Side-chain requirements for a minibinder against a DUF5675 domain-containing protein

The site on this DUF5675 domain-containing protein posed a problem of mixed chemistry. A helix rich in alanine and leucine offered nonpolar surface, while arginines, lysines and an aspartate lay at its end and around it. A partner had to cover the first while accommodating the charges of the second. All structures and binding effects described here were predicted by computation, and none was measured.

Target sequence: MVLEIVRFKEIDDMTLGRFVLRDGEREVLKGYTCEPAGPDTTQSGMDRRIPQGQYQIAWHESSKFRARLPLLYNEQVPKSRCILIHAGNTGSNTEGCVLLGSSLGTHGVKDSRAALSALLATVKGQEFIVKIKNEIER

The starting design, a helical minibinder of 92 residues, was the first lead: SARRFLRNLNLSELVRELDDDSDDFEERLEFVFKLMEKVEEELGGEFRRGFRALRERLEREAREAEEPNEEMLFDMSQEFFRFLLEARERNQ

Predicted complex (target, then binder):
Amino acid sequence: MVLEIVRFKEIDDMTLGRFVLRDGEREVLKGYTCEPAGPDTTQSGMDRRIPQGQYQIAWHESSKFRARLPLLYNEQVPKSRCILIHAGNTGSNTEGCVLLGSSLGTHGVKDSRAALSALLATVKGQEFIVKIKNEIER
Amino acid sequence: SARRFLRNLNLSELVRELDDDSDDFEERLEFVFKLMEKVEEELGGEFRRGFRALRERLEREAREAEEPNEEMLFDMSQEFFRFLLEARERNQ
Repeated sequence: MVLEIVRFKEIDDMTLGRFVLRDGEREVLKGYTCEPAGPDTTQSGMDRRIPQGQYQIAWHESSKFRARLPLLYNEQVPKSRCILIHAGNTGSNTEGCVLLGSSLGTHGVKDSRAALSALLATVKGQEFIVKIKNEIER
Repeated sequence: SARRFLRNLNLSELVRELDDDSDDFEERLEFVFKLMEKVEEELGGEFRRGFRALRERLEREAREAEEPNEEMLFDMSQEFFRFLLEARERNQ
């Protein structure tokens, strides 16, 4: 499966995007994303979004969220940056993590826990690829 | 029909129907059970009976918990989606 994210807007301290989870050609789940604002960075502690590109996932046991969550990594963004897909409605102060939701809200996304639950139920603890693309206008 | 509902299962729509504009945890819990009852009515035969058993178990667990919490709600939502995805696979 591939989780495709297209970032389309930066507002205040957030980056908004659309996501589609695909199994081959089949669209299984779709919605919206929220991340910190840009610029894209590989550095920790900046509270900025990770660079566009392709990511692998590792399953991470999070004591903070009390769940086993997807951790994004690639050659530029190491696992030590601890970039998770986790629940939350506002992308600011997430240290570069990715939030999922069903729709846009006033300050991010809505239904983040439900969207995350649907993702986790669909992928069933298997590995998947995350593809992130910037389509943000100046 | 039940077979048509499962064939046309739209997971993204169900996520949106779990929407509770409330910050109140107990209202969000109630929305999950209301959605499960709605889905139960769309199911038939073995799927309806199995889904009803799931809903009744989850309601009992929530009632018996001293402090129902966000983790419980998250796990319940995941069980709900998992049941429907597995039912659709069996309905093929």

Each candidate was made from the current lead and compared with it. Every swap was in the binder.

1. S12Y was predicted to render the binder far less potent. In the binder's second helix, S12 had hydrogen-bonded to the backbone of target K30. The variant could not be docked reliably, but a tyrosine ring was probably too long to replace serine so near the target's strand.

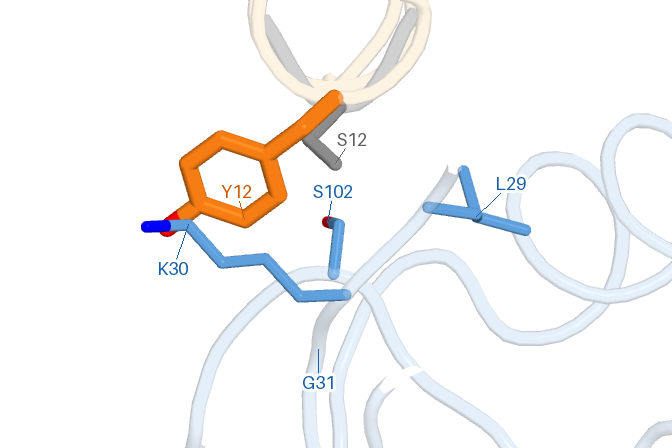
S12Y beside target L29, K30 and S102, with the old side chain gray, the new one orange and target residues blue. Only one of the repeated predictions is pictured each time, with dashes for its possible hydrogen bonds; only those that persist from model to model count as bonds in the text.

2. Predicted affinity following V15L turned out far lower. V15, one turn along, had rested against target A114 and A115, and no dependable placement emerged with leucine. Alanines let a partner approach closely, which may have left little room for a longer side chain.

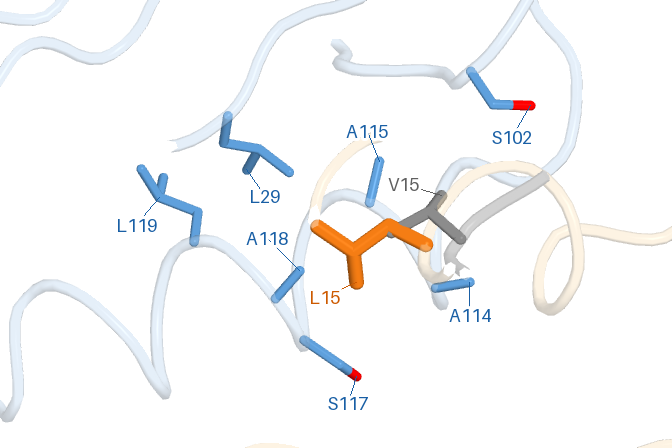
V15L overlaid on the earlier design's pose, near target A114, A115 and A118.

3. R16P, F74H, F81W and R82F together gave what was likely a far poorer binder. In the binder's fifth helix, F74 had covered target L116, S117 and L120, and F81 had covered S117 and A118, while both arginines were peripheral. The new complex was too uncertain to interpret. Proline strains helices and both rings changed character, but no single swap could be blamed.

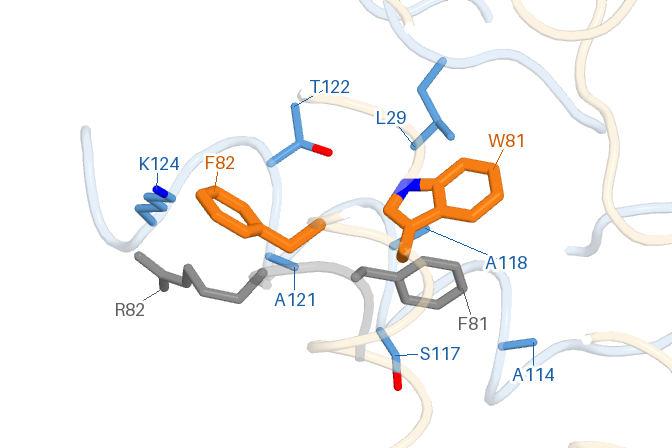
F81W and R82F near target S117, A118, A121 and K124.

4. L18I left the binder about equally potent in the prediction. Both isomers touched target A114 from the second helix, so the branching seemed to matter little. In the adjoining binder loop, D20 took over from D19 against target D111. The swap was not kept.

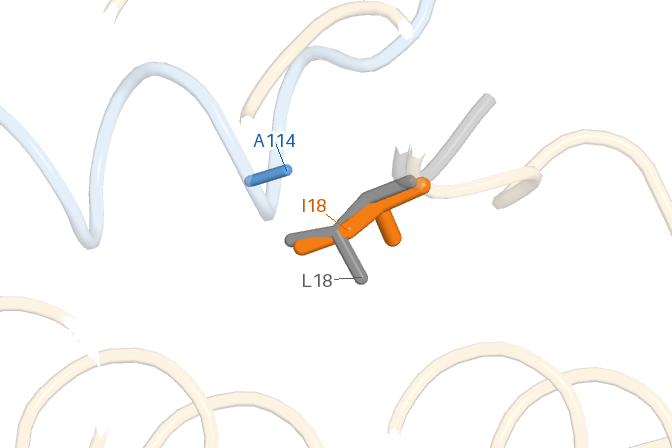
L18I beside target A114.

5. Computed affinity following V15I turned out lower. Isoleucine retained valine's contacts with target A114 and A115 and also reached S102, D111 and A118, but binder D21 lost its salt bridge to target K110. As with leucine, one extra carbon was unfavorable, suggesting that valine already filled the space.

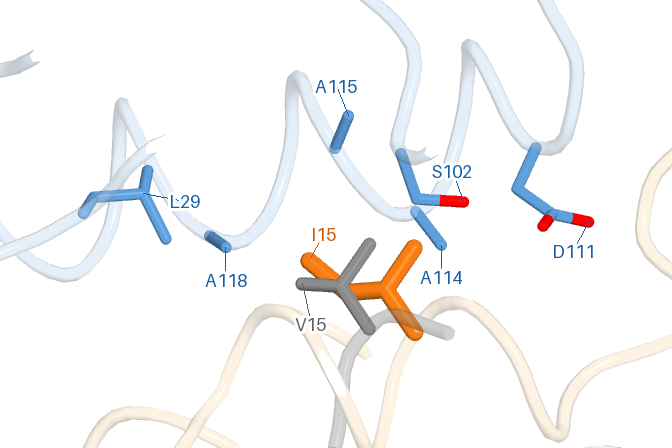
V15I among target S102, D111, A114, A115 and A118.

6. L73V likely made a poorer binder than the current lead. Neither residue at this fifth-helix position touched the target consistently, although binder D21 traded its salt bridge with target K110 for a hydrogen bond to the D111 backbone. The contacts offered no clear explanation; valine may have supported the helix less well.

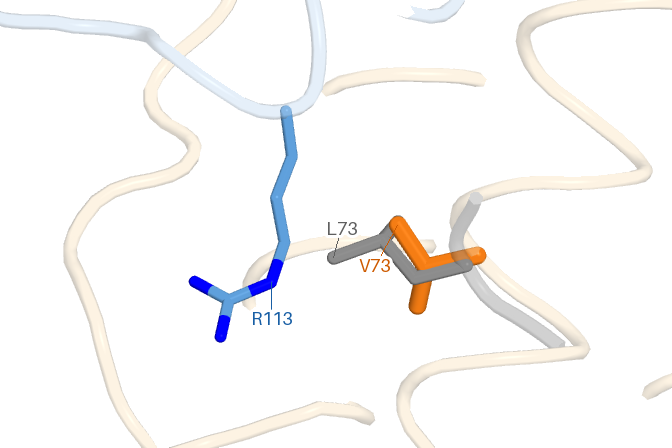
L73V near target R113.

7. S12E, E70D, E86P and E89R were predicted to render the binder far less potent. S12 had bonded to the backbone of target K30, E70 and E89 had formed salt bridges with target R113 and K124, and E86 had only grazed K124. No trustworthy arrangement was found. A proline within a helix and an arginine facing a lysine were plausible liabilities, though neither was tested alone.

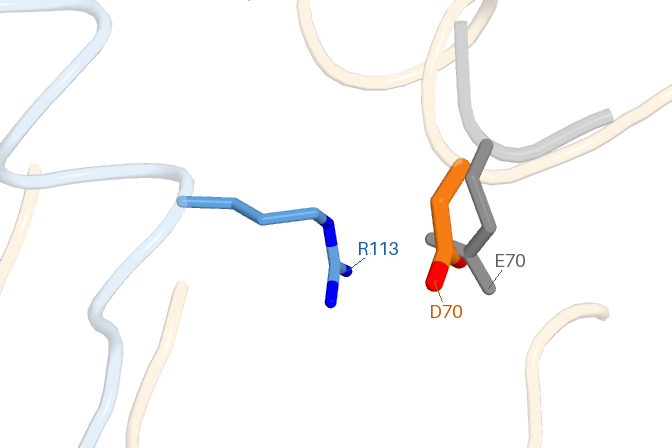
E70D overlaid on the earlier design's pose, beside target R113.

8. Modelled affinity following F74Q turned out lower. Glutamine kept the backbone hydrogen bond to target S117 and added another bond to that residue, but surrendered the ring's packing against L116, S117 and L120. The bridge from binder D21 to target K110 also disappeared. A polar contact apparently could not repay the loss of nonpolar cover.

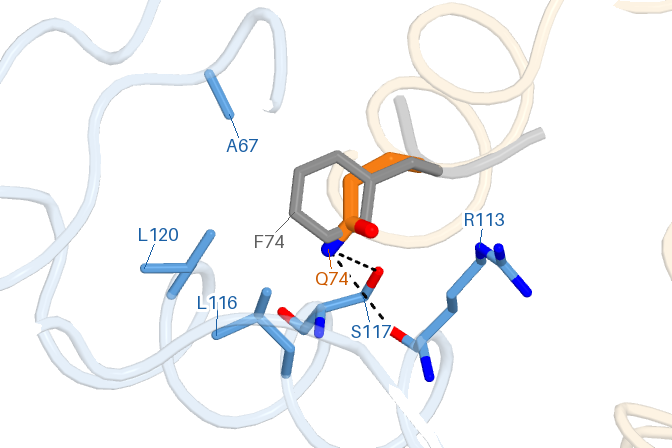
F74Q near target L116, S117 and L120.

9. D19G likely made a better binder and became the current lead. In the binder loop, D19 had pressed against target D111, placing two negative charges together, whereas glycine hardly touched it. Binder D20 gained backbone-mediated hydrogen bonds with target D111 and R113, while D21 lost its bridge to K110. Relief of repulsion, perhaps with added loop flexibility, was a reasonable explanation.

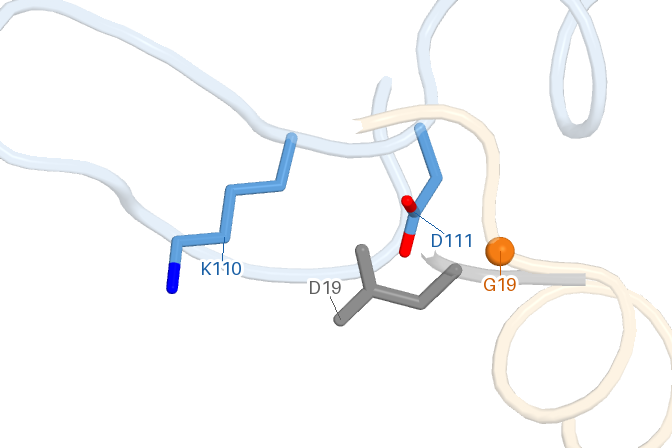
D19G beside target K110 and D111.

10. F81L rendered the binder far less potent in the prediction. Phenylalanine had spanned target S117 and A118, but leucine reached only A118. Binder L18 and D20 also lost contacts, although Q78 gained one with target A121. The broad ring seemed necessary to cover these small residues and seat the rest of the binder.

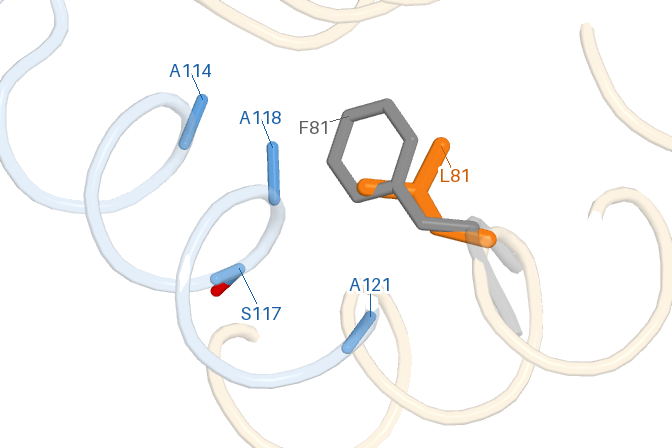
F81L against target S117, A118 and A121.

11. Predicted affinity following E70D, E71A, F74M and Q78E turned out higher, and all four fifth-helix swaps entered the current lead. D70 preserved the salt bridge to target R113, while A71 still touched R66 without bridging to it. M74 lay against target R113 and L116, where phenylalanine had covered L116, S117 and L120. Position 78 shifted from target S117 and L120 to L120 and A121. Methionine, unlike glutamine, kept position 74 nonpolar, but the gain could be assigned only to the group.

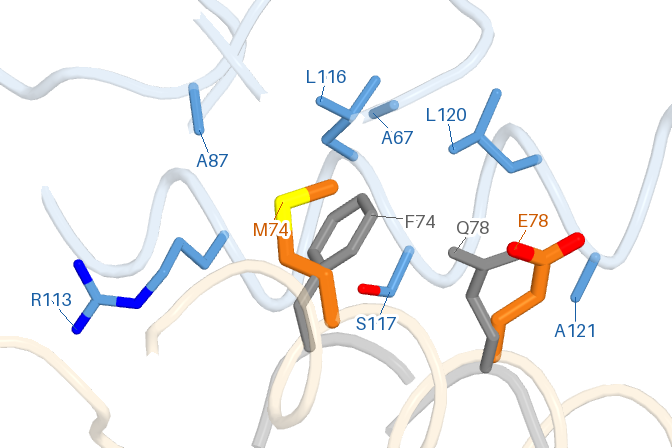
F74M and Q78E near target R113, L116, L120 and A121.

12. R28G was likely on par with the current lead and was not adopted. R28, in the binder's third helix, had sat close to the similarly charged target R113; glycine made no lasting contact. Binder S22 gained a hydrogen bond to R113 while D20 lost several contacts, so any relief of repulsion may have been offset.

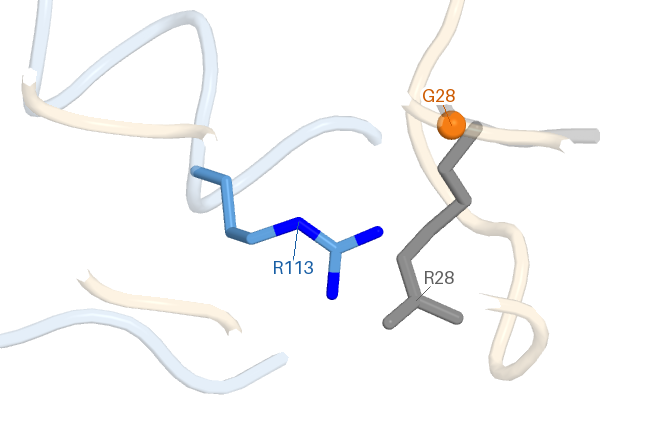
R28G near target R113.

13. R82I was predicted to render the binder far less potent. In the current lead, this fifth-helix arginine had leaned against target A121, and the variant yielded no credible complex. So modest a contact did not explain the size of the loss. A flexible, polar side chain may have suited this edge better than a branched one.

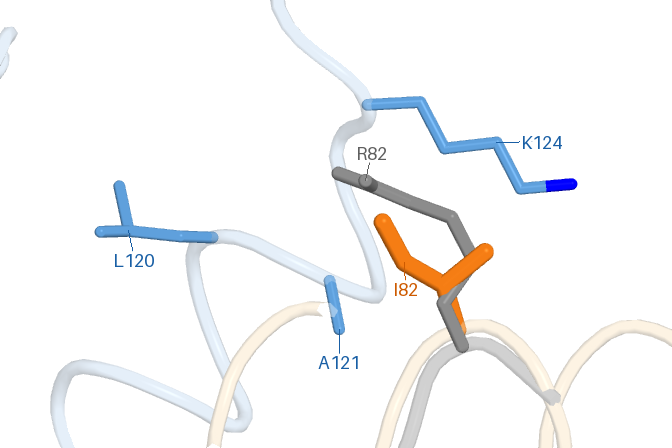
R82I overlaid on the earlier design's pose, near target L120, A121 and K124.

14. Computed affinity following G19S, F81V, L85E and E86L turned out far lower. G19 and E86 had been marginal to the interface, but F81 had covered target S117 and A118, and L85 had covered A121 and T122. The variant's position on the target was unresolved. Shrinking residue 81 echoed F81L, and L85E put charge on a largely nonpolar patch, but their effects could not be separated.

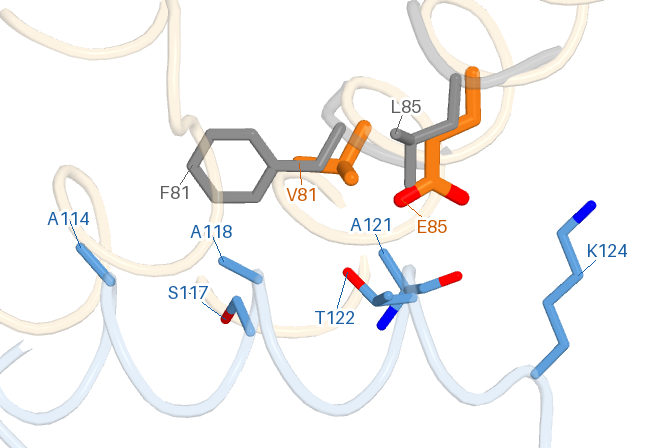
F81V and L85E overlaid on the earlier design's pose, near target S117, A118, A121 and T122.

15. S77T likely made a better binder and became the current lead. Serine had only brushed target S117 from the fifth helix, whereas threonine sat firmly against it. Binder M74 also reached target A87, although L18 lost contact with A114 and D20 eased away from the like-charged D111. The added methyl group probably filled a small gap between the helices.

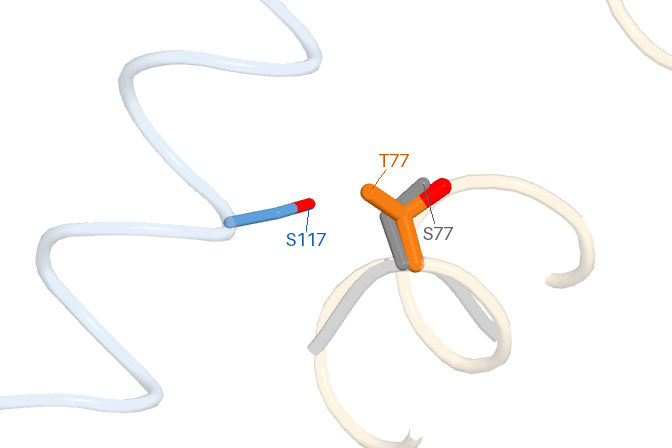
S77T beside target S117.

16. R16T rendered the binder neither more nor less potent in the prediction and was not kept. Arginine had touched target S102 from the second helix, while threonine merely skimmed S102 and D111. That contact appeared dispensable.

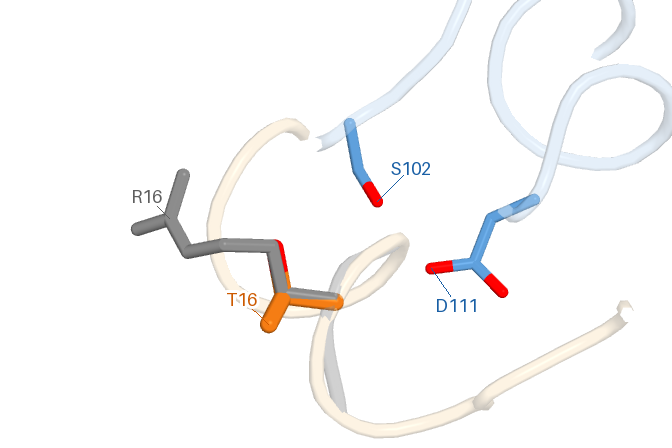
R16T near target S102 and D111.

17. Predicted affinity following R16H, D20A, R82T and E89D turned out far lower. H16 loosened the contact with target S102, and T82, like the arginine before it, lay only lightly against A121. A20 retained the backbone bond to target D111, and D89 the salt bridge to K124. Elsewhere, binder D21, R28 and M74 lost contacts with target D111, R113 and A87, respectively. These changes did not readily explain so large a loss; R82I made position 82 a suspect, but an unproven one.

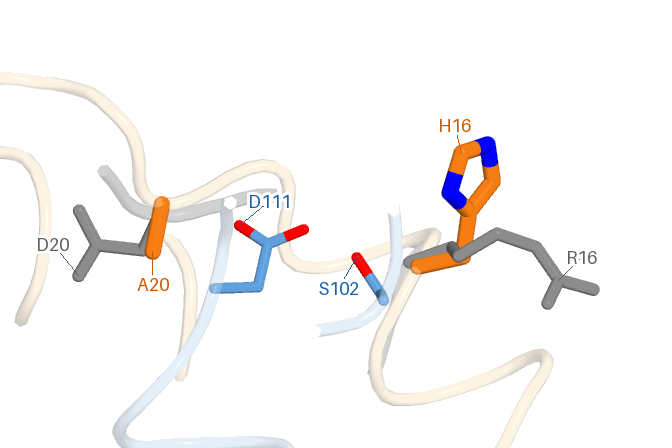
D20A and R16H near target S102 and D111.

The best design overall was candidate 15, carrying D19G, E70D, E71A, F74M, S77T and Q78E. It was predicted to bind far better than the starting design, and its interface was modelled with confidence.

Final sequence: SARRFLRNLNLSELVRELGDDSDDFEERLEFVFKLMEKVEEELGGEFRRGFRALRERLEREAREAEEPNDAMLMDMTEEFFRFLLEARERNQ

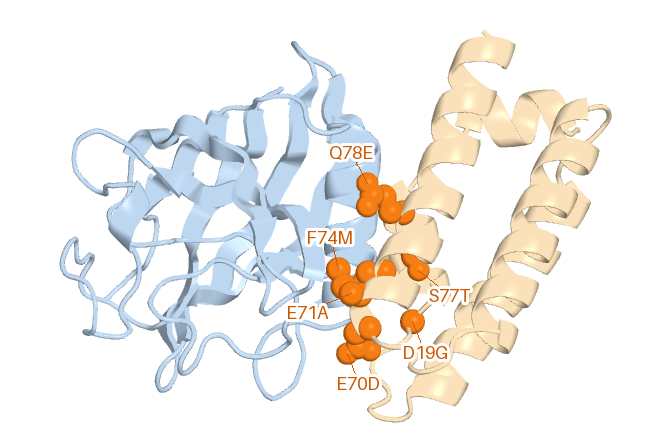
The final complex, with the target pale blue, the binder pale orange and side chains differing from the start shown as orange spheres.

The predictions favored a close, largely nonpolar fit along the target helix. On the binder, this meant valine at 15 against target A114 and A115, phenylalanine at 81 over S117 and A118, threonine at 77 against S117, and a nonpolar residue such as methionine at 74 against L116. Binder L85 covered target A121 and T122, though it was never varied alone. Around this core, the favored design had a small serine at 12 bonding to the backbone of target K30, glycine at 19 beside target D111, and acidic residues at 70 and 89 facing target R113 and K124.

The predictions disfavored bulk at binder positions 12 and 15, glutamine at 74, a smaller side chain at 81 and an acid at 19. They also favored leaving L73 and R82 in place despite their limited contact with the target, whereas positions 16, 18 and 28 each tolerated the one swap tested there alone.